# Designing an antibody Fv against IscA

## The starting design and its pose

The target is IscA from Bacillaceae, an iron-binding protein involved in Fe-S cluster assembly, and the binder is an antibody Fv. All structures and binding outcomes here come from computation, not from experiment.

Target sequence: MEITNEAKTVLQTLMAENKVDHVRVAYEGMGCCSPQIGLGLSQPEEKDKVENINDIQVAVDERVVEFVQAVKLDIQDNEEGQQQFVMTGLPENNC

Starting design: VH: QVQLVQSGAEVVKPGASVKVSCKASGYTFTIYVLHWVRQAPGQGLEWIGSIGPRKGKTNYAQKFQGRATLTVDTSISTAYMELSRLRSDDTAVYYCTRDGFNIVPALDVWGKGTTVTVSS VL: DIVMTQTPLSLSVTPGQPASISCKSSQSLLDSNGNNLLSWYLQKPGQSPQSLIYKASNRESGVPDRFSGSGSGTDFTLKISRVEAEDVGVYYCGQSLQLPRTFGSGTKVEIK

The predicted pose of the binder on its target:
């Protein structure tokens, strides 16, 4: 898993404001063929795989570790003018 | 502490304009989109528009296009909503509210509201 | 525009009893990441709305665990396991999938 410098800057600001020292990559249920994956500002859970990525402490839910190995976490402007985190490199859904 | 502090109540005549302010504190103003939502007496919530403070990008509900103007002054962390050509059915409480970014996609912080009364 | 339909319009609940509120959207609220962009808000008497639940089931910080959200796609439910006097107010669902942001008509919860 990678985190761009642009995403890191915004993550560090959000972490400081929310008084958290980890970002969590969460399992949010099963989709058609693959897990639904969310990004959160929370502490690690007991079975999480914790990794430092571009100076960000990232806790990955064990159920999604294999699905996010090639993921790049970036930040982009959406059509509404909001910056949002985007994950590229997720395995394609074959269902 | 994250806060949105709104300007005081307004009583205006039909055909006039009103400008409501919303001062943000306790967070990085330029990261979060601000939304404006109104509530007529005894009614539900109605979205007016949004503004991204970093680049000033605005979006308006079709009903308010051409009447509402959203602006920001980032040097004082303040957003403004101006509504022109007021009529009696614009009487409502006007809220500014923060979009919690795509990690917490909700209107997560609300101002206390500004009552605008349109009276002849 | 996404239409949000909320039922019932009002509830009168004995203290300590459960309450359940339904919200249905005119189209799916799933985003491209599979998140349900449905939120629940409480407006207590004389106050501005406050966020309770985001992404259908995630409680905001400080929200008691007697509040729970569920559902996916177009059908969502807010449950209060034991209603307390402080829970009185109007509950709104709202979607964050697209602009314009749209809301349910509200459910008034009262203690009898």
């Amino acid at each position: 898993m990678e985190i761009t410098n642009e995403a890191k800057t915004v993550l560090q600001t959000l972490m400081a404001e929310n008084k958290v020292d980890h970002v969590r990559v969460a399992y949010e249920g099963m989709g058609c063929c693959s897990p639904q994956i969310g990004l959160g500002l929370s502490q690690p859970e007991e079975k999480d795989k914790v990794e430092n990525i571009n100076d960000i402490q990232v806790a990955v839910d064990e159920r999604v570790v294999e699905f996010v190995q090639a993921v790049k976490l970036d930040i982009q402007d959406n059509e509404e003018g909001q910056q949002q985190f985007v994950m590229t490199g997720l395995p394609e859904n074959n269902c | 502490q994250v806060q949105l502090v709104q300007s005081g109540a307004e009583v205006v005549k039909p055909g006039a304009s009103v400008k409501v302010s919303c001062k943000a504190s306790g967070y990085t103003f330029t990261i979060y989109v601000l939304h404006w939502v109104r509530q007529a007496p005894g009614q539900g919530l109605e979205w007016i528009g949004s503004i991204g403070p970093r680049k000033g990008k605005t979006n308006y509900a079709q009903k308010f296009q051409g009447r509402a103007t959203l602006t920001v002054d980032t040097s004082i962390s303040t957003a403004y909503m101006e509504l022109s050509r007021l009529r009696s059915d614009d009487t409502a409480v006007y809220y500014c509210t923060r979009d919690g970014f795509n990690i917490v996609p909700a209107l997560d912080v609300w101002g206390k509201g500004t009552t605008v009364t349109v009276s002849s | 525009d996404i239409v949000m339909t909320q039922t019932p319009l009002s509830l009168s609940v004995t203290p300590g009893q459960p309450a359940s509120i339904s919200c249905k959207s005119s189209q799916s609220l799933l985003d491209s990441n599979g998140n349900n962009l449905l939120s629940w808000y409480l407006q207590k008497p004389g106050q501005s709305p406050q966020s309770l639940i985001y992404k259908a089931s995630n409680r905001e910080s400080g929200v008691p665990d007697r509040f729970s959200g569920s559902g996916s796609g177009t059908d969502f439910t807010l449950k209060i396991s034991r209603v307390e006097a402080e829970d009185v107010g109007v509950y709104y669902c709202g979607q964050s999938l697209q602009l314009p942001r749209t809301f349910g008509s509200g459910t008034k919860v009262e203690i009898k």

Residues are numbered sequentially along each chain, not by an antibody scheme. Each variant is compared with the parent, the best design up to that point.

Heavy CDR-H1 lies against a target helix carrying T13, L14 and E17. In CDR-H3, heavy F101, N102 and I103 meet the target strand around F85, with heavy F101 also reaching the helix and heavy I103 reaching target L39 and L41. Salt bridges join heavy R54 and K55 to target D77, light K55 to target E28, and light R101 to target E80.

## The target helix and acidic loop

Heavy Y27K comes out level with the parent in the prediction. The tyrosine only grazes target E17, and the lysine only grazes target T13. Heavy T28 trades its backbone hydrogen bond to target E17 for packing against it. Position 27 seems peripheral, and the parent is kept.

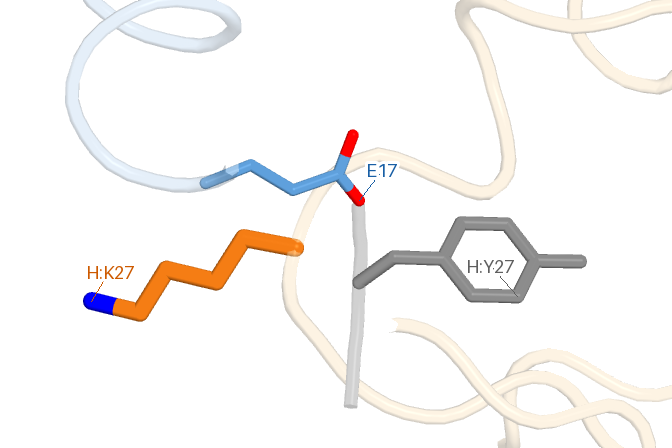
Heavy Y27K beside target E17, with the old side chain in gray, the new one in orange and the target in blue. Throughout, dashed lines are the polar contacts of just the one model drawn; a bond that most other predictions lack is treated as absent in the text.

Heavy F101L + light L99R + light R101K also leaves the prediction about where it was. The leucine keeps target L14, Q83 and F85 but misses V10 and I75, which the larger ring reaches. Light K101 gives up the salt bridge to target E80, while light R99 forms bridges to E79 and E80. Moving the positive charge may compensate for that loss. None of these mutations is carried forward.

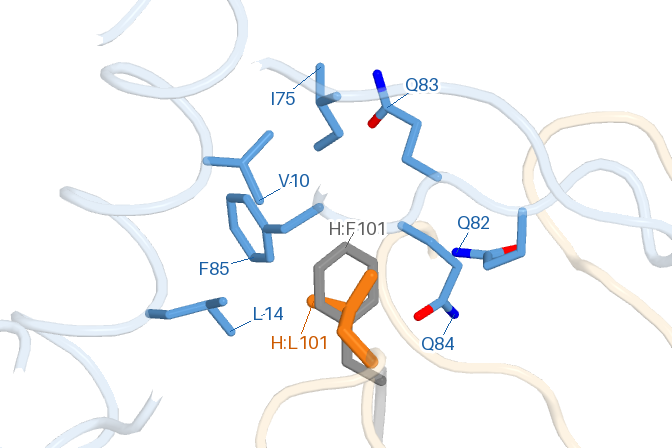
Heavy F101L with target V10, L14, I75 and Q82 through F85.

## CDR-H3 and CDR-L1 along the target strands

With heavy I103L + light N35Y, the variant comes out ahead in the prediction and becomes the parent. Heavy L103 keeps much of the isoleucine's hydrophobic packing, on target L39, L41 and F85. Light N35 hardly reaches target E28, whereas the tyrosine packs against it and hydrogen bonds to it and to the backbone of target I37 and G38. The longer side chain plausibly bridges a gap, although this variant cannot divide the credit between the mutations.

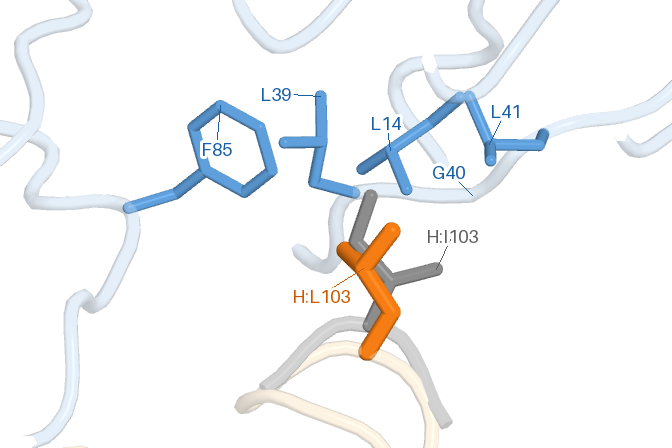
Heavy I103L with target L14, L39, G40, L41 and F85.

Heavy D99Q + heavy N102D falls behind in the prediction. Heavy Q99 gains a hydrogen bond to target Q82, which the aspartate only brushes. However, heavy N102 packs on target Q84 and F85 and hydrogen bonds to the F85 backbone, and D102 is left with only a faint contact to F85. Aspartate has the shape of asparagine but is charged, and its side chain cannot donate a hydrogen bond, which may matter against a strand.

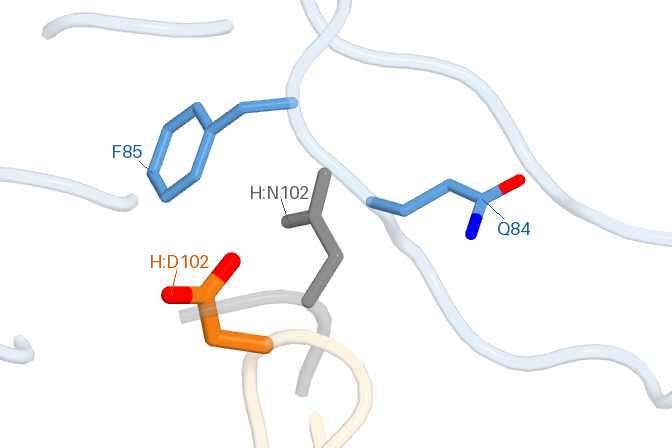
Heavy N102D with target Q84 and F85.

The prediction puts heavy N102D + heavy L103I + light Y35N behind as well. This variant undoes the parent's two mutations and adds the aspartate, which here retains a hydrogen bond to the target F85 backbone. Heavy I103 holds target L41 but loses L39 and F85, and light N35 loses the tyrosine's hydrogen bonds. The salt bridge from light K55 to target E28 also goes, so the setback has several possible sources.

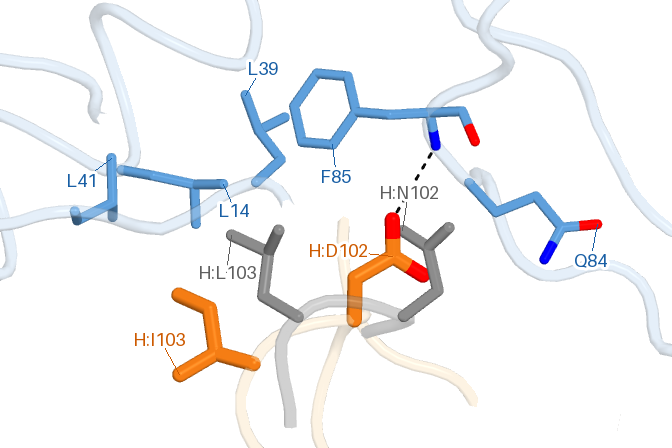
Heavy L103I + heavy N102D with target L14, L39, L41, Q84 and F85.

Heavy Y32F + light G34Y + light L99G comes out behind the parent in the prediction. Heavy F32 packs on target L14 just as the tyrosine does. Light Y34 loses the backbone hydrogen bond that glycine makes to target Q36, and light G99 has no side chain to rest on target E80. Either loss could contribute, and the added ring finds no firm contact in return.

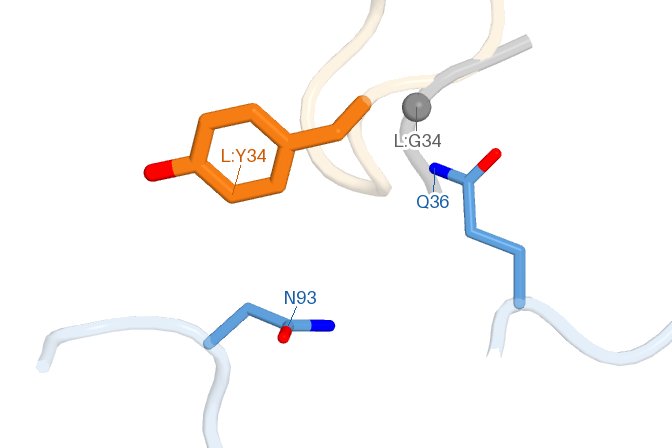
Light G34Y with target Q36 and N93.

## The hydrophobic patch and CDR-L2

Heavy G100L + heavy F101I + light E60F moves ahead in the prediction, and all three mutations are carried forward. Heavy G100 has no stable contact, whereas L100 hydrogen bonds to target Q84 through its backbone. Heavy I101 packs on target L14, Q82 and F85, giving up the phenylalanine's contacts with I75, Q83 and Q84. Heavy N102 gains hydrogen bonds to target Q84 and the L39 backbone, suggesting that the loop sits better along the strands. Light position 60 has no lasting target contact before or after, and no single mutation can be credited.

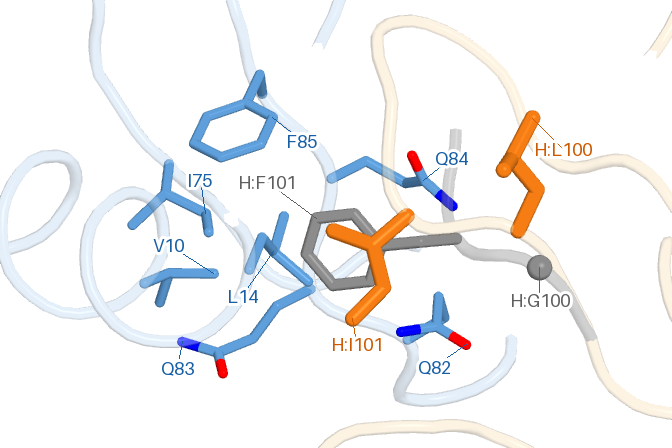
Heavy F101I + heavy G100L with target V10, L14, I75 and Q82 through F85.

On its own, light N58I comes out ahead in the prediction, giving a new parent. The asparagine's hydrogen bond to target E28 is replaced by packing against that residue, and heavy L103 gains contact with target M87. Glutamate has a nonpolar stretch below its charged tip. Covering that stretch may be worth more than a hydrogen bond that water can also supply.

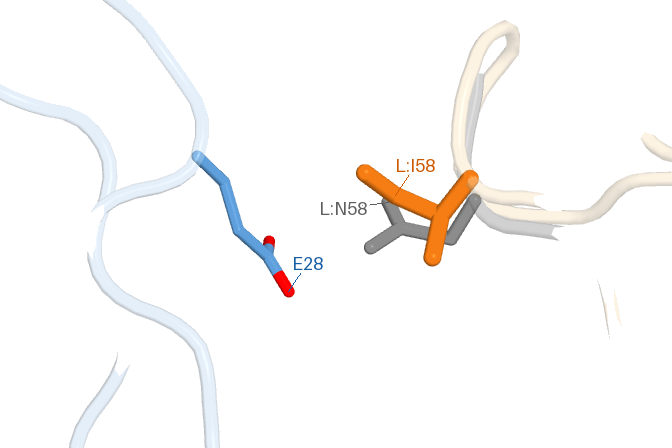
Light N58I with target E28.

## Heavy CDR-H1 and CDR-H3 between helix and strand

Heavy I31L + heavy N102D lands far behind in the prediction. Heavy L31 extends its packing from target T13 to V10 and L14. Heavy D102 still bonds to the target F85 backbone, but loses both the asparagine's bond to the L39 backbone and its backbone-to-backbone pairing with F85. The pose shifts, heavy I101 leaves target L14 and F85, and heavy Y32 loses its hydrogen bond to target E17.

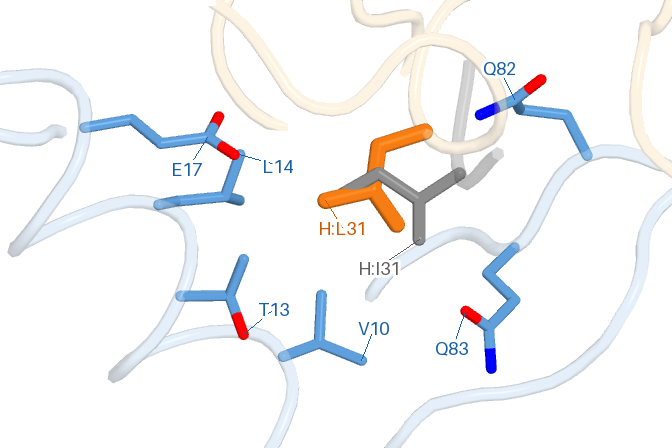
Heavy I31L with target V10, T13, L14, E17, Q82 and Q83.

For heavy H35R + heavy N102F + light G34S, the predicted result is far behind the parent. Heavy R35 turns a glancing contact with target E80 into a salt bridge, and light S34 preserves the backbone bond to target Q36. Heavy F102 packs on target L14 and F85 and keeps the backbone pairing with F85, but loses the bond to L39. The Fv shifts, breaking the hydrogen bonds from heavy Y32 to target E17 and heavy V33 to target Q82. The new bulk may displace the loops, though the mutation responsible is not isolated.

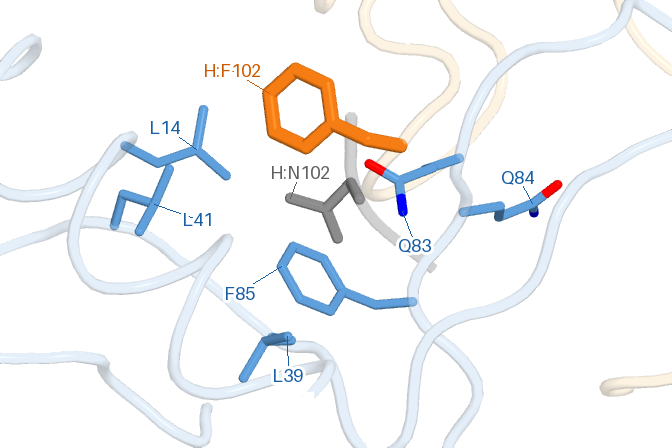
Heavy N102F with target L14, L39, L41, Q83, Q84 and F85.

Heavy N102D alone drops far behind in the prediction. The aspartate packs on target Q84 but loses the hydrogen bonds to the L39 and F85 backbones. As the pose moves, heavy I31 and V33 lose their backbone bonds to target Q82. Every variant with D102 trails its parent, even where a bond to F85 survives. A likely reason is that this spot suits a neutral amide and poorly accommodates a negative charge on an already acidic target.

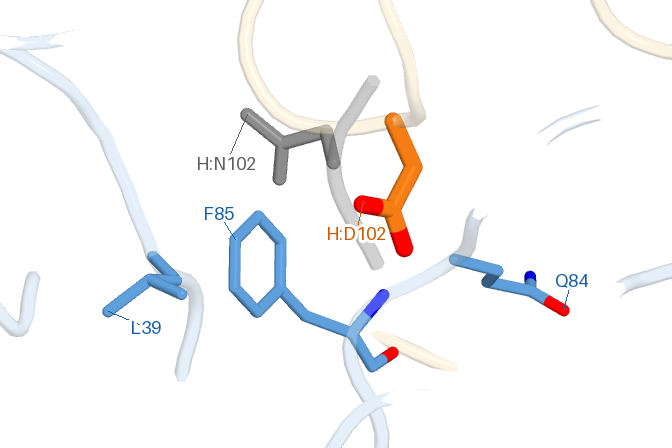
Heavy N102D with target L39, Q84 and F85.

Tested singly, heavy I31L also comes out far behind in the prediction. Leucine keeps the packing on target T13 and the backbone bond to Q82, and adds contact with V10. The visible loss is next door, in the hydrogen bond from heavy Y32 to target E17. Isoleucine's branching close to the backbone may help position the loop, but the contacts do not account for so large a drop.

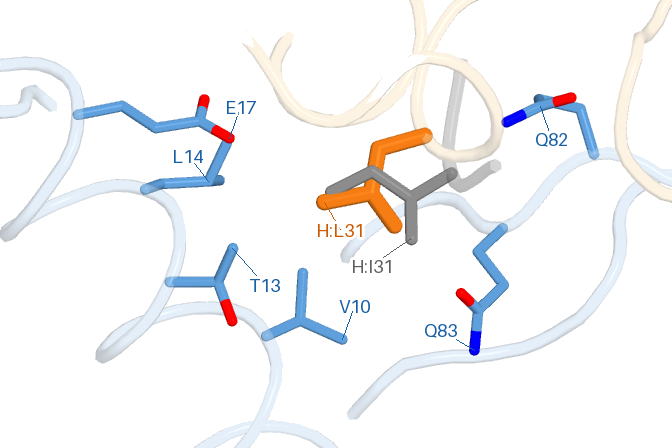
Heavy I31L with target V10, T13, L14, E17, Q82 and Q83.

Heavy I101Q puts the design far behind in the prediction. The isoleucine packs on target L14 and F85, while the glutamine rests on Q82 instead. Heavy N102 also loses its bond to the target L39 backbone. Phenylalanine, leucine and isoleucine can all reach target F85 from this position, so the patch appears to want a hydrophobic side chain more than one exact shape.

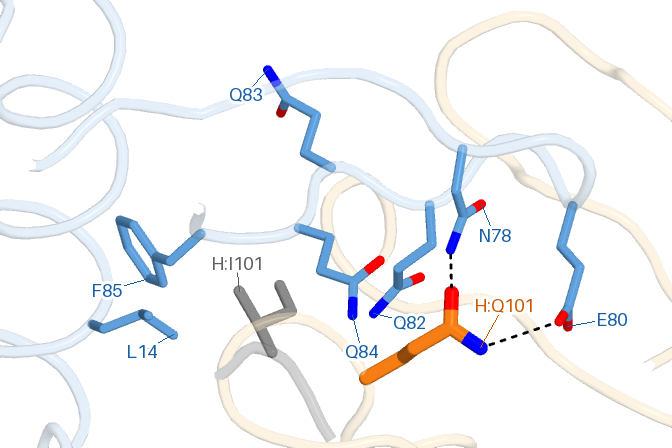
Heavy I101Q with target L14, N78, E80 and Q82 through F85.

Heavy Y27R + heavy I31T + heavy L103P trails far behind in the prediction. Heavy R27 gains a hydrogen bond to the target A16 backbone, but heavy T31 loses the isoleucine's firm contacts with target T13 and Q82. Heavy P103 keeps only target L39, losing G38, F85, M87 and the backbone bond to Q84. Proline has no backbone NH and restricts the loop, which may contribute to the shifted pose, although the mutations are not separated.

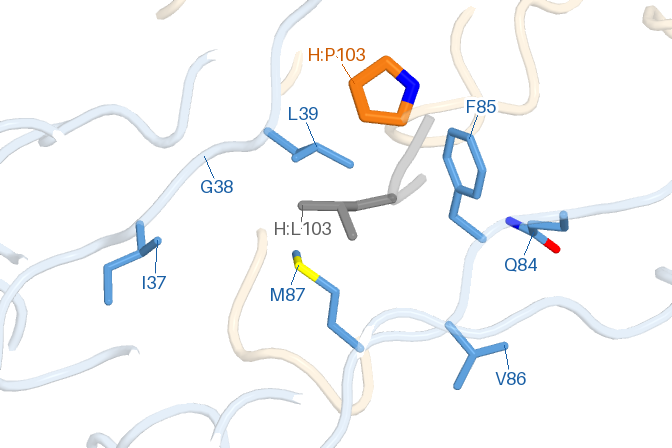
Heavy L103P with target I37, G38, L39 and Q84 through M87.

## Light CDR-L1 at the target backbone

Light Y35H comes out behind in the prediction. Histidine keeps the tyrosine's hydrogen bond to the target I37 backbone, and heavy N59 gains one to the target E80 backbone. The contacts do not explain the decline, though the smaller ring may fit less well.

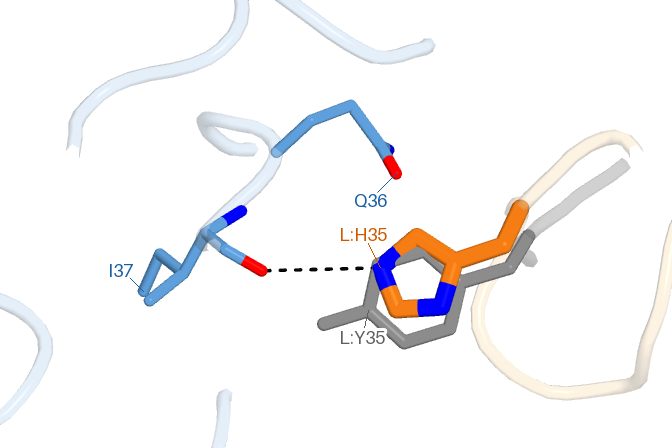
Light Y35H with target Q36 and I37.

With light Y35N, the prediction again falls behind the parent. Asparagine loses the bond to target I37 and merely skims Q36. Together with the histidine result, this suggests that tyrosine's size and reach matter as well as its ability to hydrogen bond.

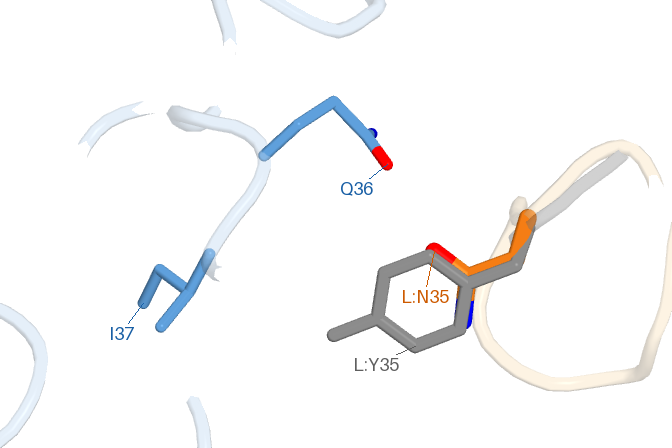
Light Y35N with target Q36 and I37.

## The best design and what the target favors

The best design carries heavy G100L + F101I + I103L and light N35Y + N58I + E60F. It comes out far ahead of the start in the prediction, with a confidently modelled interface.

Final design: VH: QVQLVQSGAEVVKPGASVKVSCKASGYTFTIYVLHWVRQAPGQGLEWIGSIGPRKGKTNYAQKFQGRATLTVDTSISTAYMELSRLRSDDTAVYYCTRDLINLVPALDVWGKGTTVTVSS VL: DIVMTQTPLSLSVTPGQPASISCKSSQSLLDSNGYNLLSWYLQKPGQSPQSLIYKASIRFSGVPDRFSGSGSGTDFTLKISRVEAEDVGVYYCGQSLQLPRTFGSGTKVEIK

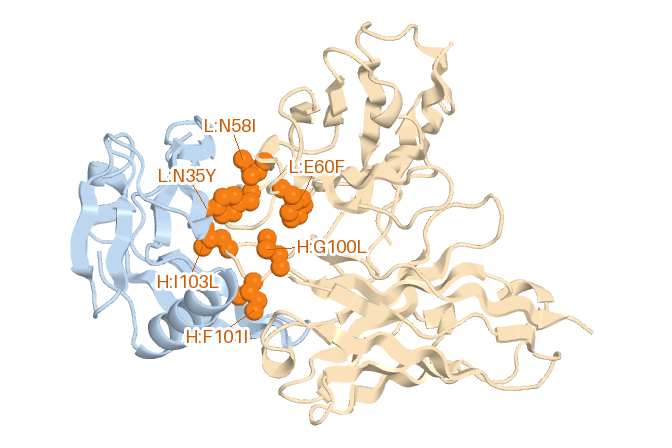
The whole final complex, with the target in pale blue, the binder in pale orange and side chains that differ from the start as orange spheres.

The predictions favor a CDR-H3 that combines hydrophobic packing with hydrogen bonds to the target strands. Heavy 101 needs a nonpolar side chain for target L14 and F85, and heavy 102 is best as asparagine, bonding to the L39 and F85 backbones. Leucine at heavy 103 covers target L39, F85 and M87, though its benefit is never isolated.

Around that core, the predictions favor isoleucine at heavy 31 against the helix, tyrosine at light 35 reaching the target I37 backbone, and isoleucine at light 58 against target E28. The best design also retains basic residues facing target D77, E28 and E80.

The clearest choices to avoid are aspartate at heavy 102, glutamine at heavy 101, leucine at heavy 31, and histidine or asparagine at light 35. Phenylalanine at heavy 102 and proline at heavy 103 are suspect, but appear only in combinations. Added contacts do not rescue the predicted binding when the hydrogen bonds from CDR-H1 and CDR-H3 are disturbed.